Client: A glutamate on one target helix meets both chains of my antibody Fv. The target is a CARD domain-containing protein from Myripristis murdjan: DKKLRAARTAFINRTSRPVLDALLDELLKLKIINNREMETVRAQPRTEKAQELIDMVINKGAAASSLMITVFCELDPFLSTELNISFYLVLVLQTVPSL
My starting design is: VH: EVQLQESGPSLVKPSQTLSLTCSVTGDSLTSGSWNWIRKFPGNKLEYMGYISSAGVINYNPSLKSRISITRDTSKNQYYLQLNSVTTEDTATYYCARWRLLSPDHYWGQGTTLTVSS VL: DVLMTQTPLSLPVSLGDQASISCRSSQSLVFIDGINALEWYLQKPGQSPKLLIYKASERASGVPDRFSGSGSGTDFTLKISRVEAEDLGVYYCFQSSHRPKTFGAGTKLELK

Predicted complex (target, then binder):
């Protein structure tokens, strides 16, 4: 619970703008997001961009979240390891079904 | 049609720095991950490291402080430097654009570099 | 480092034979959602390595269906159902689940 919030919060607070922009570009190419979603998120300041990006992907489900984690691990291997982001995002989607 | 081409010297003396260039056409360095791999005599492959589309680097720890991977996005080129080379660094060097968990892989042709006194 | 052990190191075949190559890792290659970040490459003489299989079992584009990959965790297999002359070369398994990313030592598929 708090670990889940910390992982999301840490992503929002610590992911740099170049990594966020690259992540958006990759997710568009993978068709996880569409052009409208890209335009909405890209225009925002860094913190709001990070928040909207991670929340939008989480809402798209486990497969989208796993692809985002995969892309993020390649884009920023040090931050993704330090945050243990791959385990937290996957665990959240698999172990806490929303009702 | 992403194309990668390695270039640089074919011979380097021990203790010097190996420097190679990968020239990329058909895509921007801001897409995918940009890797260096080498194949030793005897057909063993070693993954050396990469620079991501966001400019973040990750190196094989076995190469520690000897390796440097950089890029110039305006020239659409990325670079390998390996310091303090020995004859054990003699290999064919490949640049490659990869995406993790994906079939989207492009390799250069490779360039053979010999370290000899 | 994750050690990738390929067996055999040399595999002599006749054309039309079935071939089977094993790859074992010193640690589980499960990455996310049960996906194994295990790839198979073929390198023919004078060429760059070519991706055959990714995610342990998915064929890359243009790879004939006589190639199949299987396995999970630490044990993986590449099979060629009917070997053709164009299949000869050195096969490598490769893991990207753990840093550093590592290759197996290679298996040379060659004519008897």
């Amino acid at each position: 619970d708090k670990k889940l919030r910390a992982a999301r919060t840490a992503f929002i607070n610590r992911t740099s703008r170049p990594v966020l922009d690259a992540l958006l570009d990759e997710l568009l190419k993978l068709k996880i997001i569409n052009n409208r979603e890209m335009e909405t998120v890209r225009a925002q300041p860094r913190t709001e961009k990070a928040q909207e990006l991670i929340d939008m992907v989480i809402n798209k489900g486990a497969a989208a979240s796993s692809l985002m984690i995969t892309v993020f691990c390649e884009l920023d291997p040090f931050l993704s390891t330090e945050l243990n982001i791959s385990f937290y995002l996957v665990l959240v989607l698999q172990t806490v079904p929303s009702l | 049609e992403v194309q990668l081409q390695e270039s640089g010297p074919s011979l380097v003396k021990p203790s010097q720095t190996l420097s190679l260039t990968c020239s990329v056409t058909g895509d921007s360095l801001t897409s995918g991950s940009w890797n260096w791999i080498r194949k030793f005599p005897g057909n063993k492959l070693e993954y050396m490291g990469y620079i991501s589309s966001a400019g973040v680097i990750n190196y094989n720890p076995s190469l520690k402080s000897r390796i440097s991977i950089t890029r110039d996005t305006s020239k659409n080129q990325y670079y390998l430097q390996l310091n303090s080379v020995t004859t054990e660094d003699t290999a064919t060097y490949y640049c490659a654009r990869w995406r993790l968990l994906s079939p989207d892989h492009y390799w250069g042709q490779g360039t053979t570099l010999t370290v000899s006194s | 480092d994750v050690l990738m052990t390929q067996t055999p190191l040399s595999l002599p075949v006749s054309l039309g034979d079935q071939a089977s190559i094993s790859c074992r890792s010193s640690q589980s290659l499960v990455f996310i959602d049960g996906i194994n970040a295990l790839e198979w490459y073929l390198q023919k003489p004078g060429q760059s390595p070519k991706l055959l299989i990714y995610k342990a079992s998915e064929r890359a584009s243009g790879v004939p269906d006589r190639f199949s990959g299987s396995g999970s965790g630490t044990d993986f297999t590449l099979k060629i159902s009917r070997v053709e002359a164009e299949d000869l070369g050195v096969y490598y398994c490769f893991q990207s689940s753990h840093r550093p990313k590592t290759f197996g030592a290679g298996t040379k598929l060659e004519l008897k």

Consultant: That is E74. Numbering is sequential along each chain; binder residues are marked heavy or light, and the rest are the target's. All structures and binding outcomes here are computed, not measured.

Client: Would light D33V count as affinity maturation?

Consultant: No, predicted affinity stays flat. The aspartate hydrogen-bonds to S66, while valine rests against S66 and V92, so that bond seems dispensable. The starting design remains the baseline.

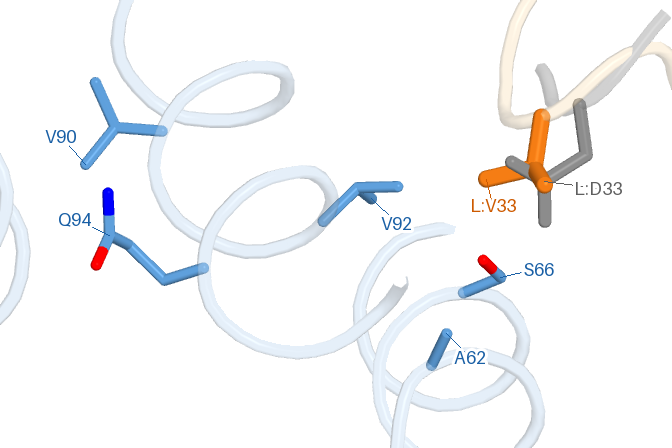
Light D33V near target S66 and V92, with the old side chain gray, the new one orange and target residues blue. In every panel, a dashed line is a polar contact in that particular model; some don't hold up in repeat predictions, and the text doesn't count them.

Client: Tighter or looser after heavy S33D with heavy Y50W?

Consultant: Much looser, in prediction. The serine hydrogen-bonds to E74, and the tyrosine bonds to its backbone and touches P77. This candidate has no reliable placement; charge repulsion or added bulk could be responsible.

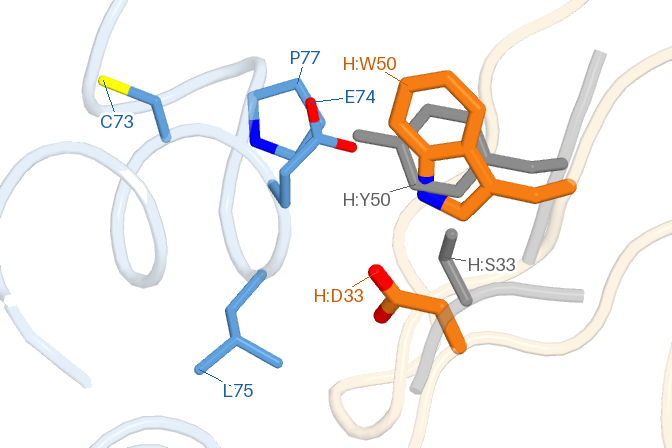
Heavy S33D and Y50W near target E74 and P77.

Client: Would it bind better or worse with heavy A54G and light D33G?

Consultant: Far worse, the prediction suggests, with no dependable binding geometry. Glycines remove the alanine's contact with V19 and the bond to S66, and may make both loops floppier.

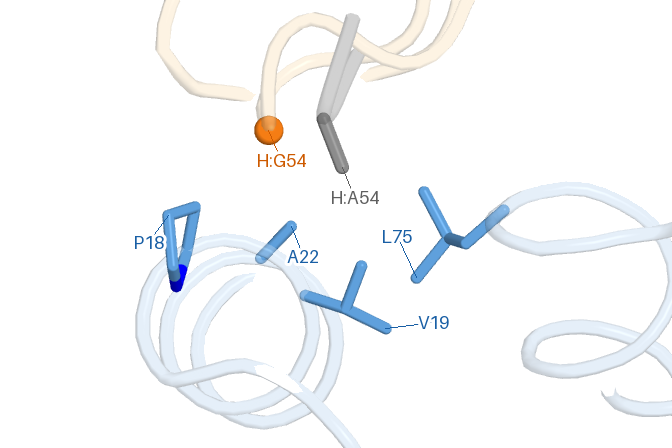
Heavy A54G near target P18 and V19.

Client: Any benefit from heavy S31T with heavy W98L?

Consultant: Yes, a predicted benefit, making this the baseline. Threonine keeps the hydrogen bond to K29 and adds packing against D25, E26 and K29. Leucine grazes E74, where tryptophan makes no lasting contact. E74 also trades its bond with heavy S33 for one with the heavy L100 backbone. Neither mutation can take sole credit.

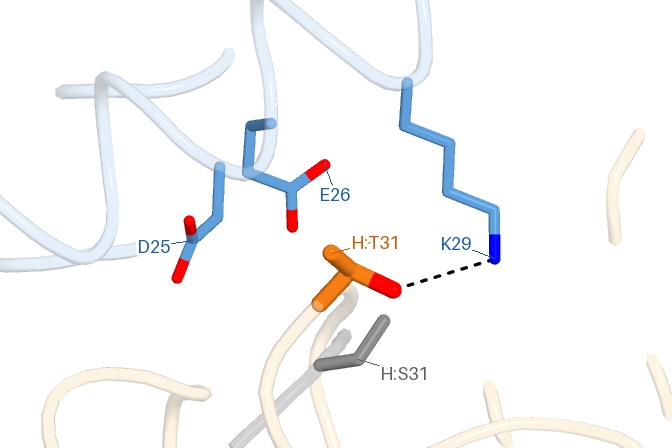
Heavy S31T near target D25, E26 and K29.

Client: Do heavy T30N, S33F and L101I together mature affinity?

Consultant: No, they sharply erode predicted affinity. The original residues brush D25, brush E74 and lean on T70, respectively. The candidate finds no convincing fit, perhaps because phenylalanine crowds E74.

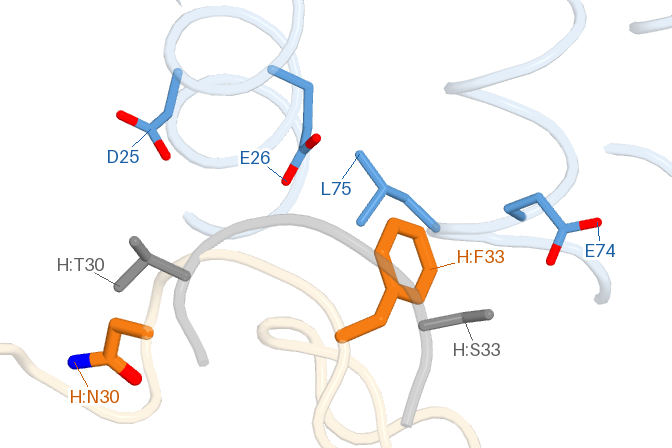
Heavy T30N and S33F near target D25 and E74.

Client: Tighter or looser with heavy N58V?

Consultant: Tighter, as modelled, and it becomes the baseline. Asparagine contacts P77, while valine reaches both P77 and F78, nonpolar rings that plausibly prefer a nonpolar partner. Heavy V56 moves from P77 to F78 and heavy S33 regains its E74 bond, though light R99 loses one to the C73 backbone.

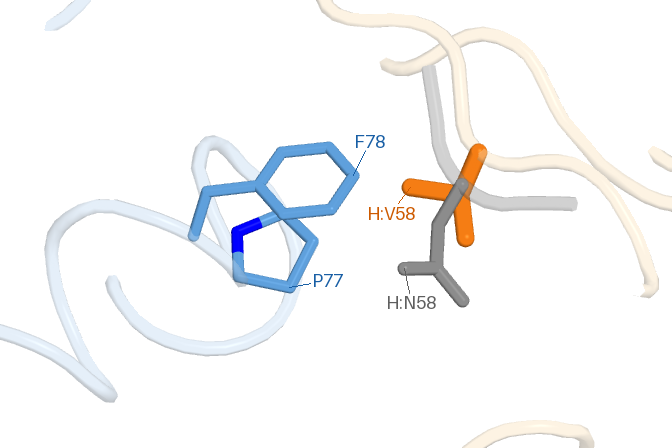
Heavy N58V near target P77 and F78.

Client: Better or worse after heavy S53G with light K101R?

Consultant: Neither; predicted binding is similar. The serine only skims A22, E26 and L75, and arginine preserves the lysine's salt bridge to E74, so either positive side chain appears to serve. The baseline stands.

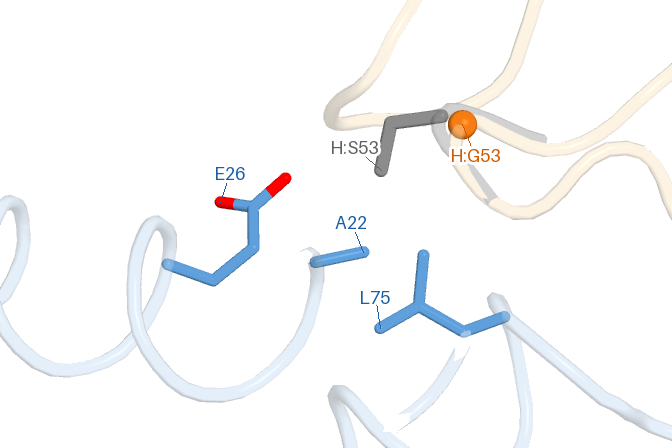
Heavy S53G near target A22, E26 and L75.

Client: Any benefit from heavy S53G alone?

Consultant: No predicted benefit, no harm. Only a faint touch on L75 remains, so the serine side chain probably contributes little. The baseline is unchanged.

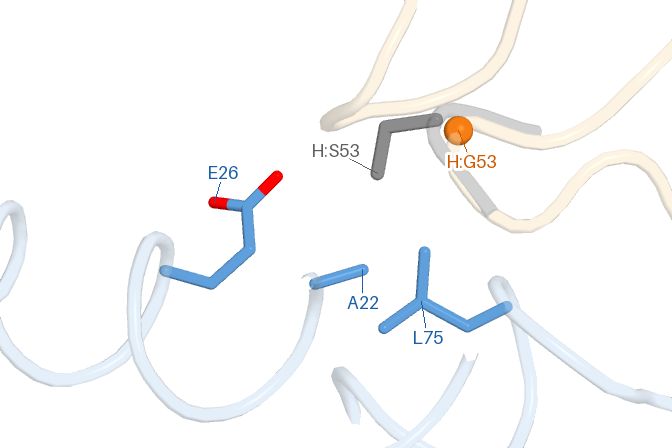
Heavy S53G alone, near target A22, E26 and L75.

Client: Is heavy G32N an affinity-maturing mutation?

Consultant: No, it erodes predicted affinity. The backbone bond to E26 survives, but asparagine adds no contact, and E74 loses its bonds to heavy S33 and the heavy L100 backbone. The cost seems to be indirect.

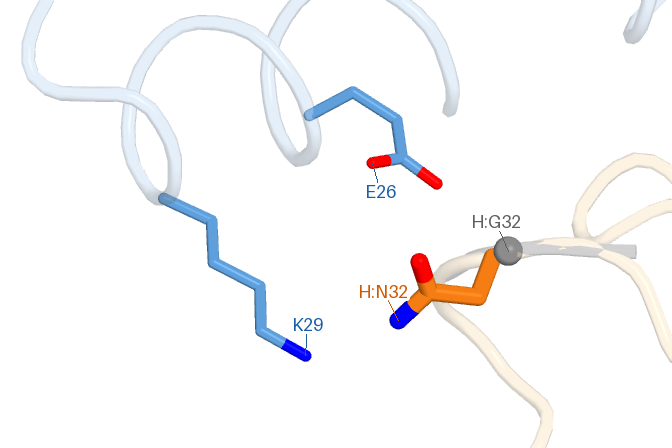
Heavy G32N near target E26 and K29.

Client: Tighter or looser with heavy L98S, heavy L100E and light R99Y?

Consultant: Far looser, by prediction. Serine still grazes E74, but the new glutamate puts negative charge beside it, and the light K101 salt bridge disappears as the binder shifts. Tyrosine gives up the arginine's bonds to the P77 backbone and T81, lying against P77, Y88 and L91. Repulsion is a likely contributor, though no mutation is isolated.

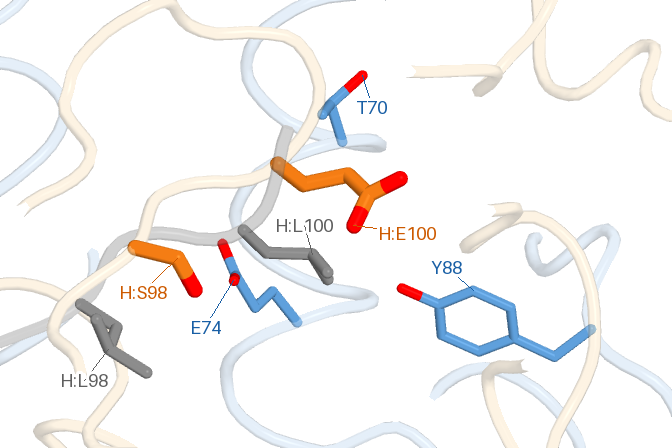
Heavy L98S and L100E near target T70 and E74.

Client: Better or worse after heavy A54M?

Consultant: Much worse, apparently: the prediction yields no trustworthy complex. Alanine fits against V19, and the space probably cannot hold a long methionine.

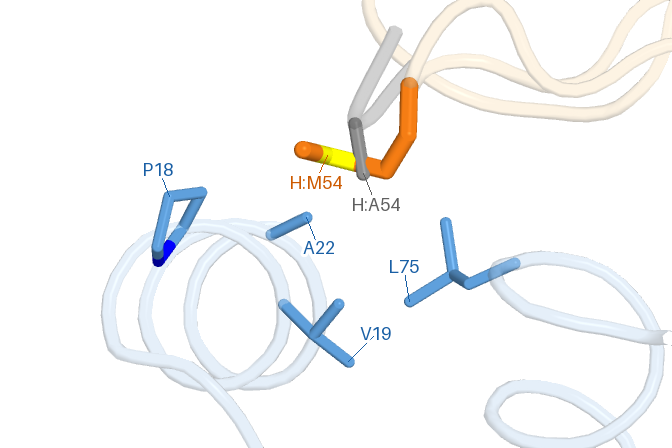
Heavy A54M near target P18, V19 and A22.

Client: Any benefit from heavy G32H, heavy S53G and light I35S?

Consultant: Yes, binding is predicted to improve, and all three enter the baseline. Histidine keeps the backbone bond to E26 and adds contact with K29. Heavy A54 gains P18 and heavy V56 regains P77, while the heavy S33 and light D33 hydrogen bonds lapse. Heavy S53G is neutral alone and light 35 has no steady contact either way, so histidine is a plausible but unproven cause.

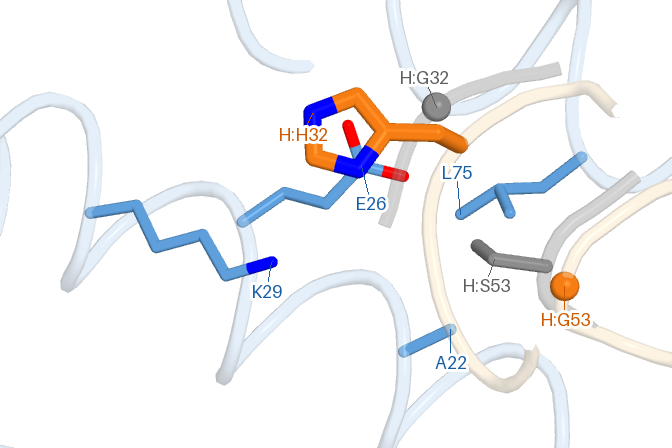
Heavy G32H and S53G near target E26, K29 and L75.

Client: Would light I32Q mature affinity?

Consultant: No, predicted affinity falls. Isoleucine sits against I69, whereas glutamine contacts K3 instead. Losing that hydrophobic pairing may explain it.

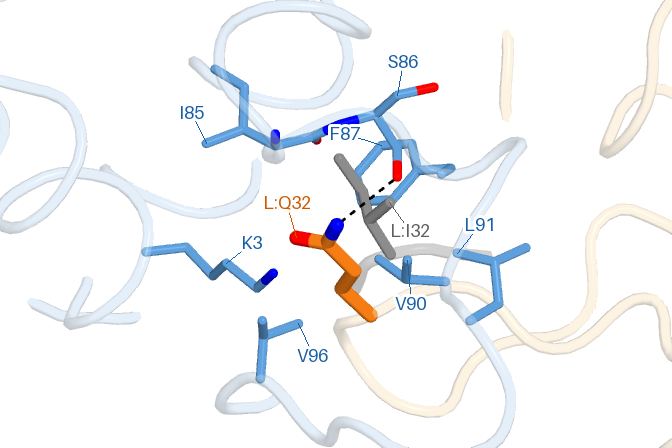
Light I32Q near target K3 and F87, with the old binder laid onto the new pose.

Client: Tighter or looser after heavy H32F with heavy L100H?

Consultant: Looser, as computed. Phenylalanine retains the contacts with E26 and K29, but histidine loses the leucine's T70 contact and backbone bond to E74. That makes heavy L100H the likelier cause.

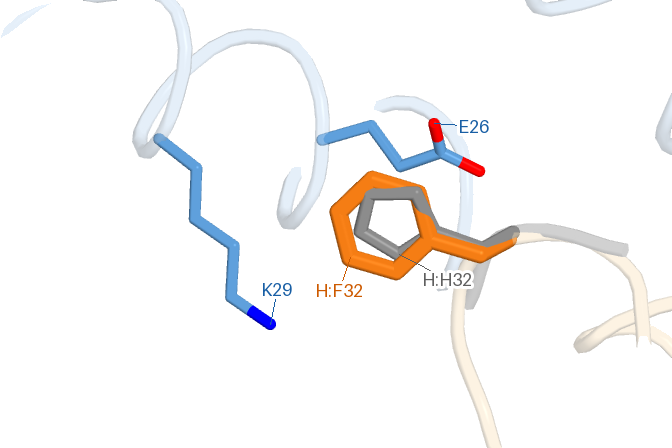
Heavy H32F near target E26 and K29.

Client: Better or worse with heavy T31S, light I32G and light N36S?

Consultant: Far worse in the prediction, with no clear docking position. The candidate removes the threonine methyl near D25 and E26 and the isoleucine against I69; light N36 has no stable contact to lose. Lost packing could account for it.

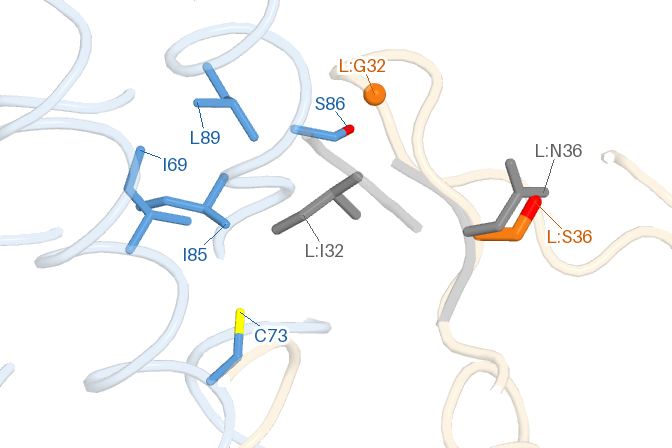
Light I32G and N36S near target I69 and C73, laid onto the baseline's pose.

Client: Any benefit from heavy R99M?

Consultant: None; it is a large predicted liability. Methionine touches L30 but cannot replace the arginine's salt bridge to E26, and the heavy L100 backbone bond to E74 goes too. A new bond from heavy H32 to E26 evidently fails to compensate.

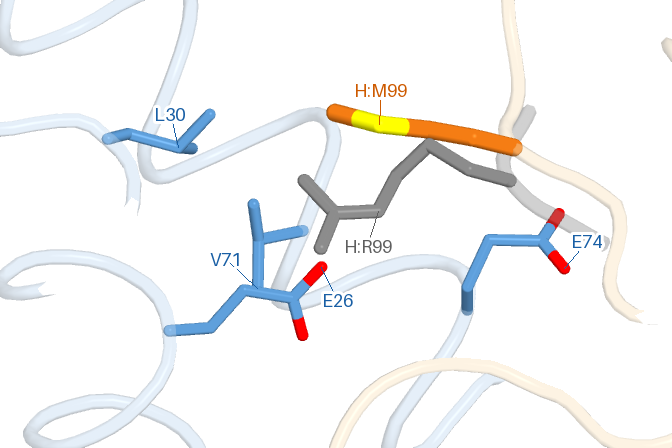
Heavy R99M near target E26 and L30.

Client: Does light D33K mature affinity?

Consultant: No, predicted affinity drops steeply, and the binder's placement becomes uncertain. The aspartate now only brushes S66, so its contacts don't explain this. Since valine is tolerated earlier, lysine's length or charge may be the problem.

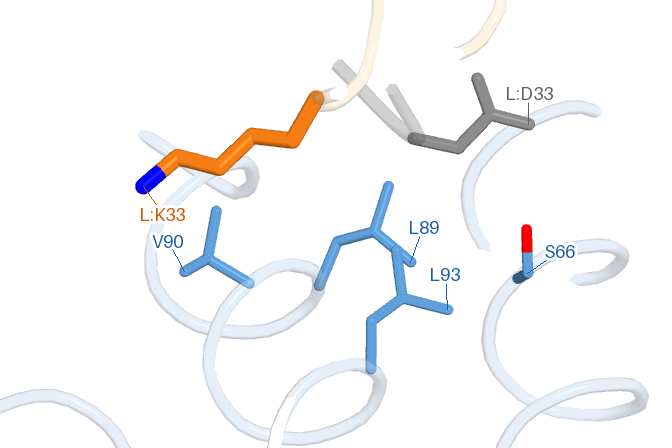
Light D33K near target S66 and L89, laid onto the baseline's pose.

Client: Tighter or looser with heavy L100F and light I32K?

Consultant: Much looser, as predicted, without a credible bound arrangement. A bulky ring replaces the leucine against T70 and E74, and a charge replaces the isoleucine against I69. Either could spoil the fit.

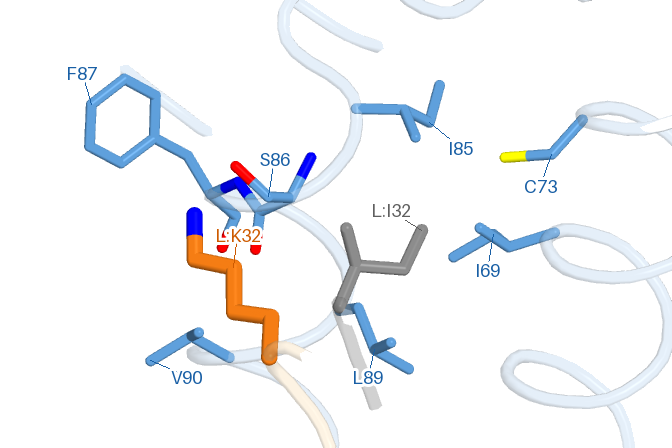
Light I32K near target I69 and C73, laid onto the baseline's pose.

Client: Which design is best overall?

Consultant: The one carrying heavy S31T, G32H, S53G, N58V and W98L with light I35S. It is predicted to bind far better than the start, with a confidently modelled interface: VH: EVQLQESGPSLVKPSQTLSLTCSVTGDSLTTHSWNWIRKFPGNKLEYMGYISGAGVIVYNPSLKSRISITRDTSKNQYYLQLNSVTTEDTATYYCARLRLLSPDHYWGQGTTLTVSS VL: DVLMTQTPLSLPVSLGDQASISCRSSQSLVFIDGSNALEWYLQKPGQSPKLLIYKASERASGVPDRFSGSGSGTDFTLKISRVEAEDLGVYYCFQSSHRPKTFGAGTKLELK

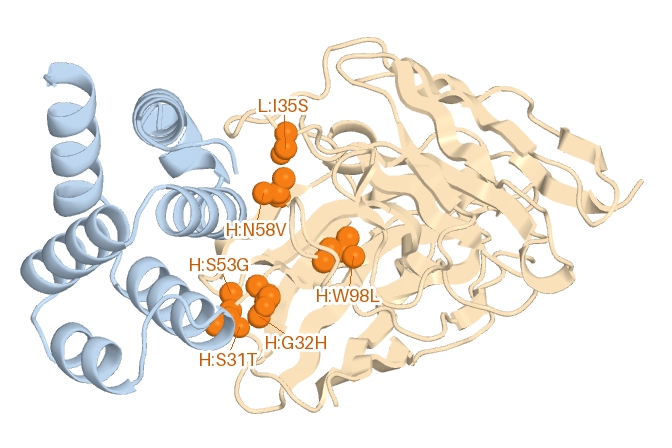
The final complex, with the target pale blue, the binder pale orange and side chains differing from the start as orange spheres.

Client: What does this target want from a binder?

Consultant: The predictions favor positive partners for its glutamates: arginine at heavy 99 for E26, and lysine or arginine at light 101 for E74. Heavy Y50 and S52 supply hydrogen bonds to the backbone of E74 and L75, while heavy D27, T31 and H32 engage K29.

Around these, they favor modest nonpolar side chains: valine at heavy 58 against P77 and F78, alanine at heavy 54 against P18 and V19, leucine at heavy 100 against T70 and E74, and isoleucine at light 32 against I69.

They argue against methionine at heavy 54 or 99, asparagine at heavy 32, glutamine at light 32 and lysine at light 33. Acidic or bulky replacements at heavy 33 and 100, beside E74, also look risky, though that evidence comes only from combined mutations.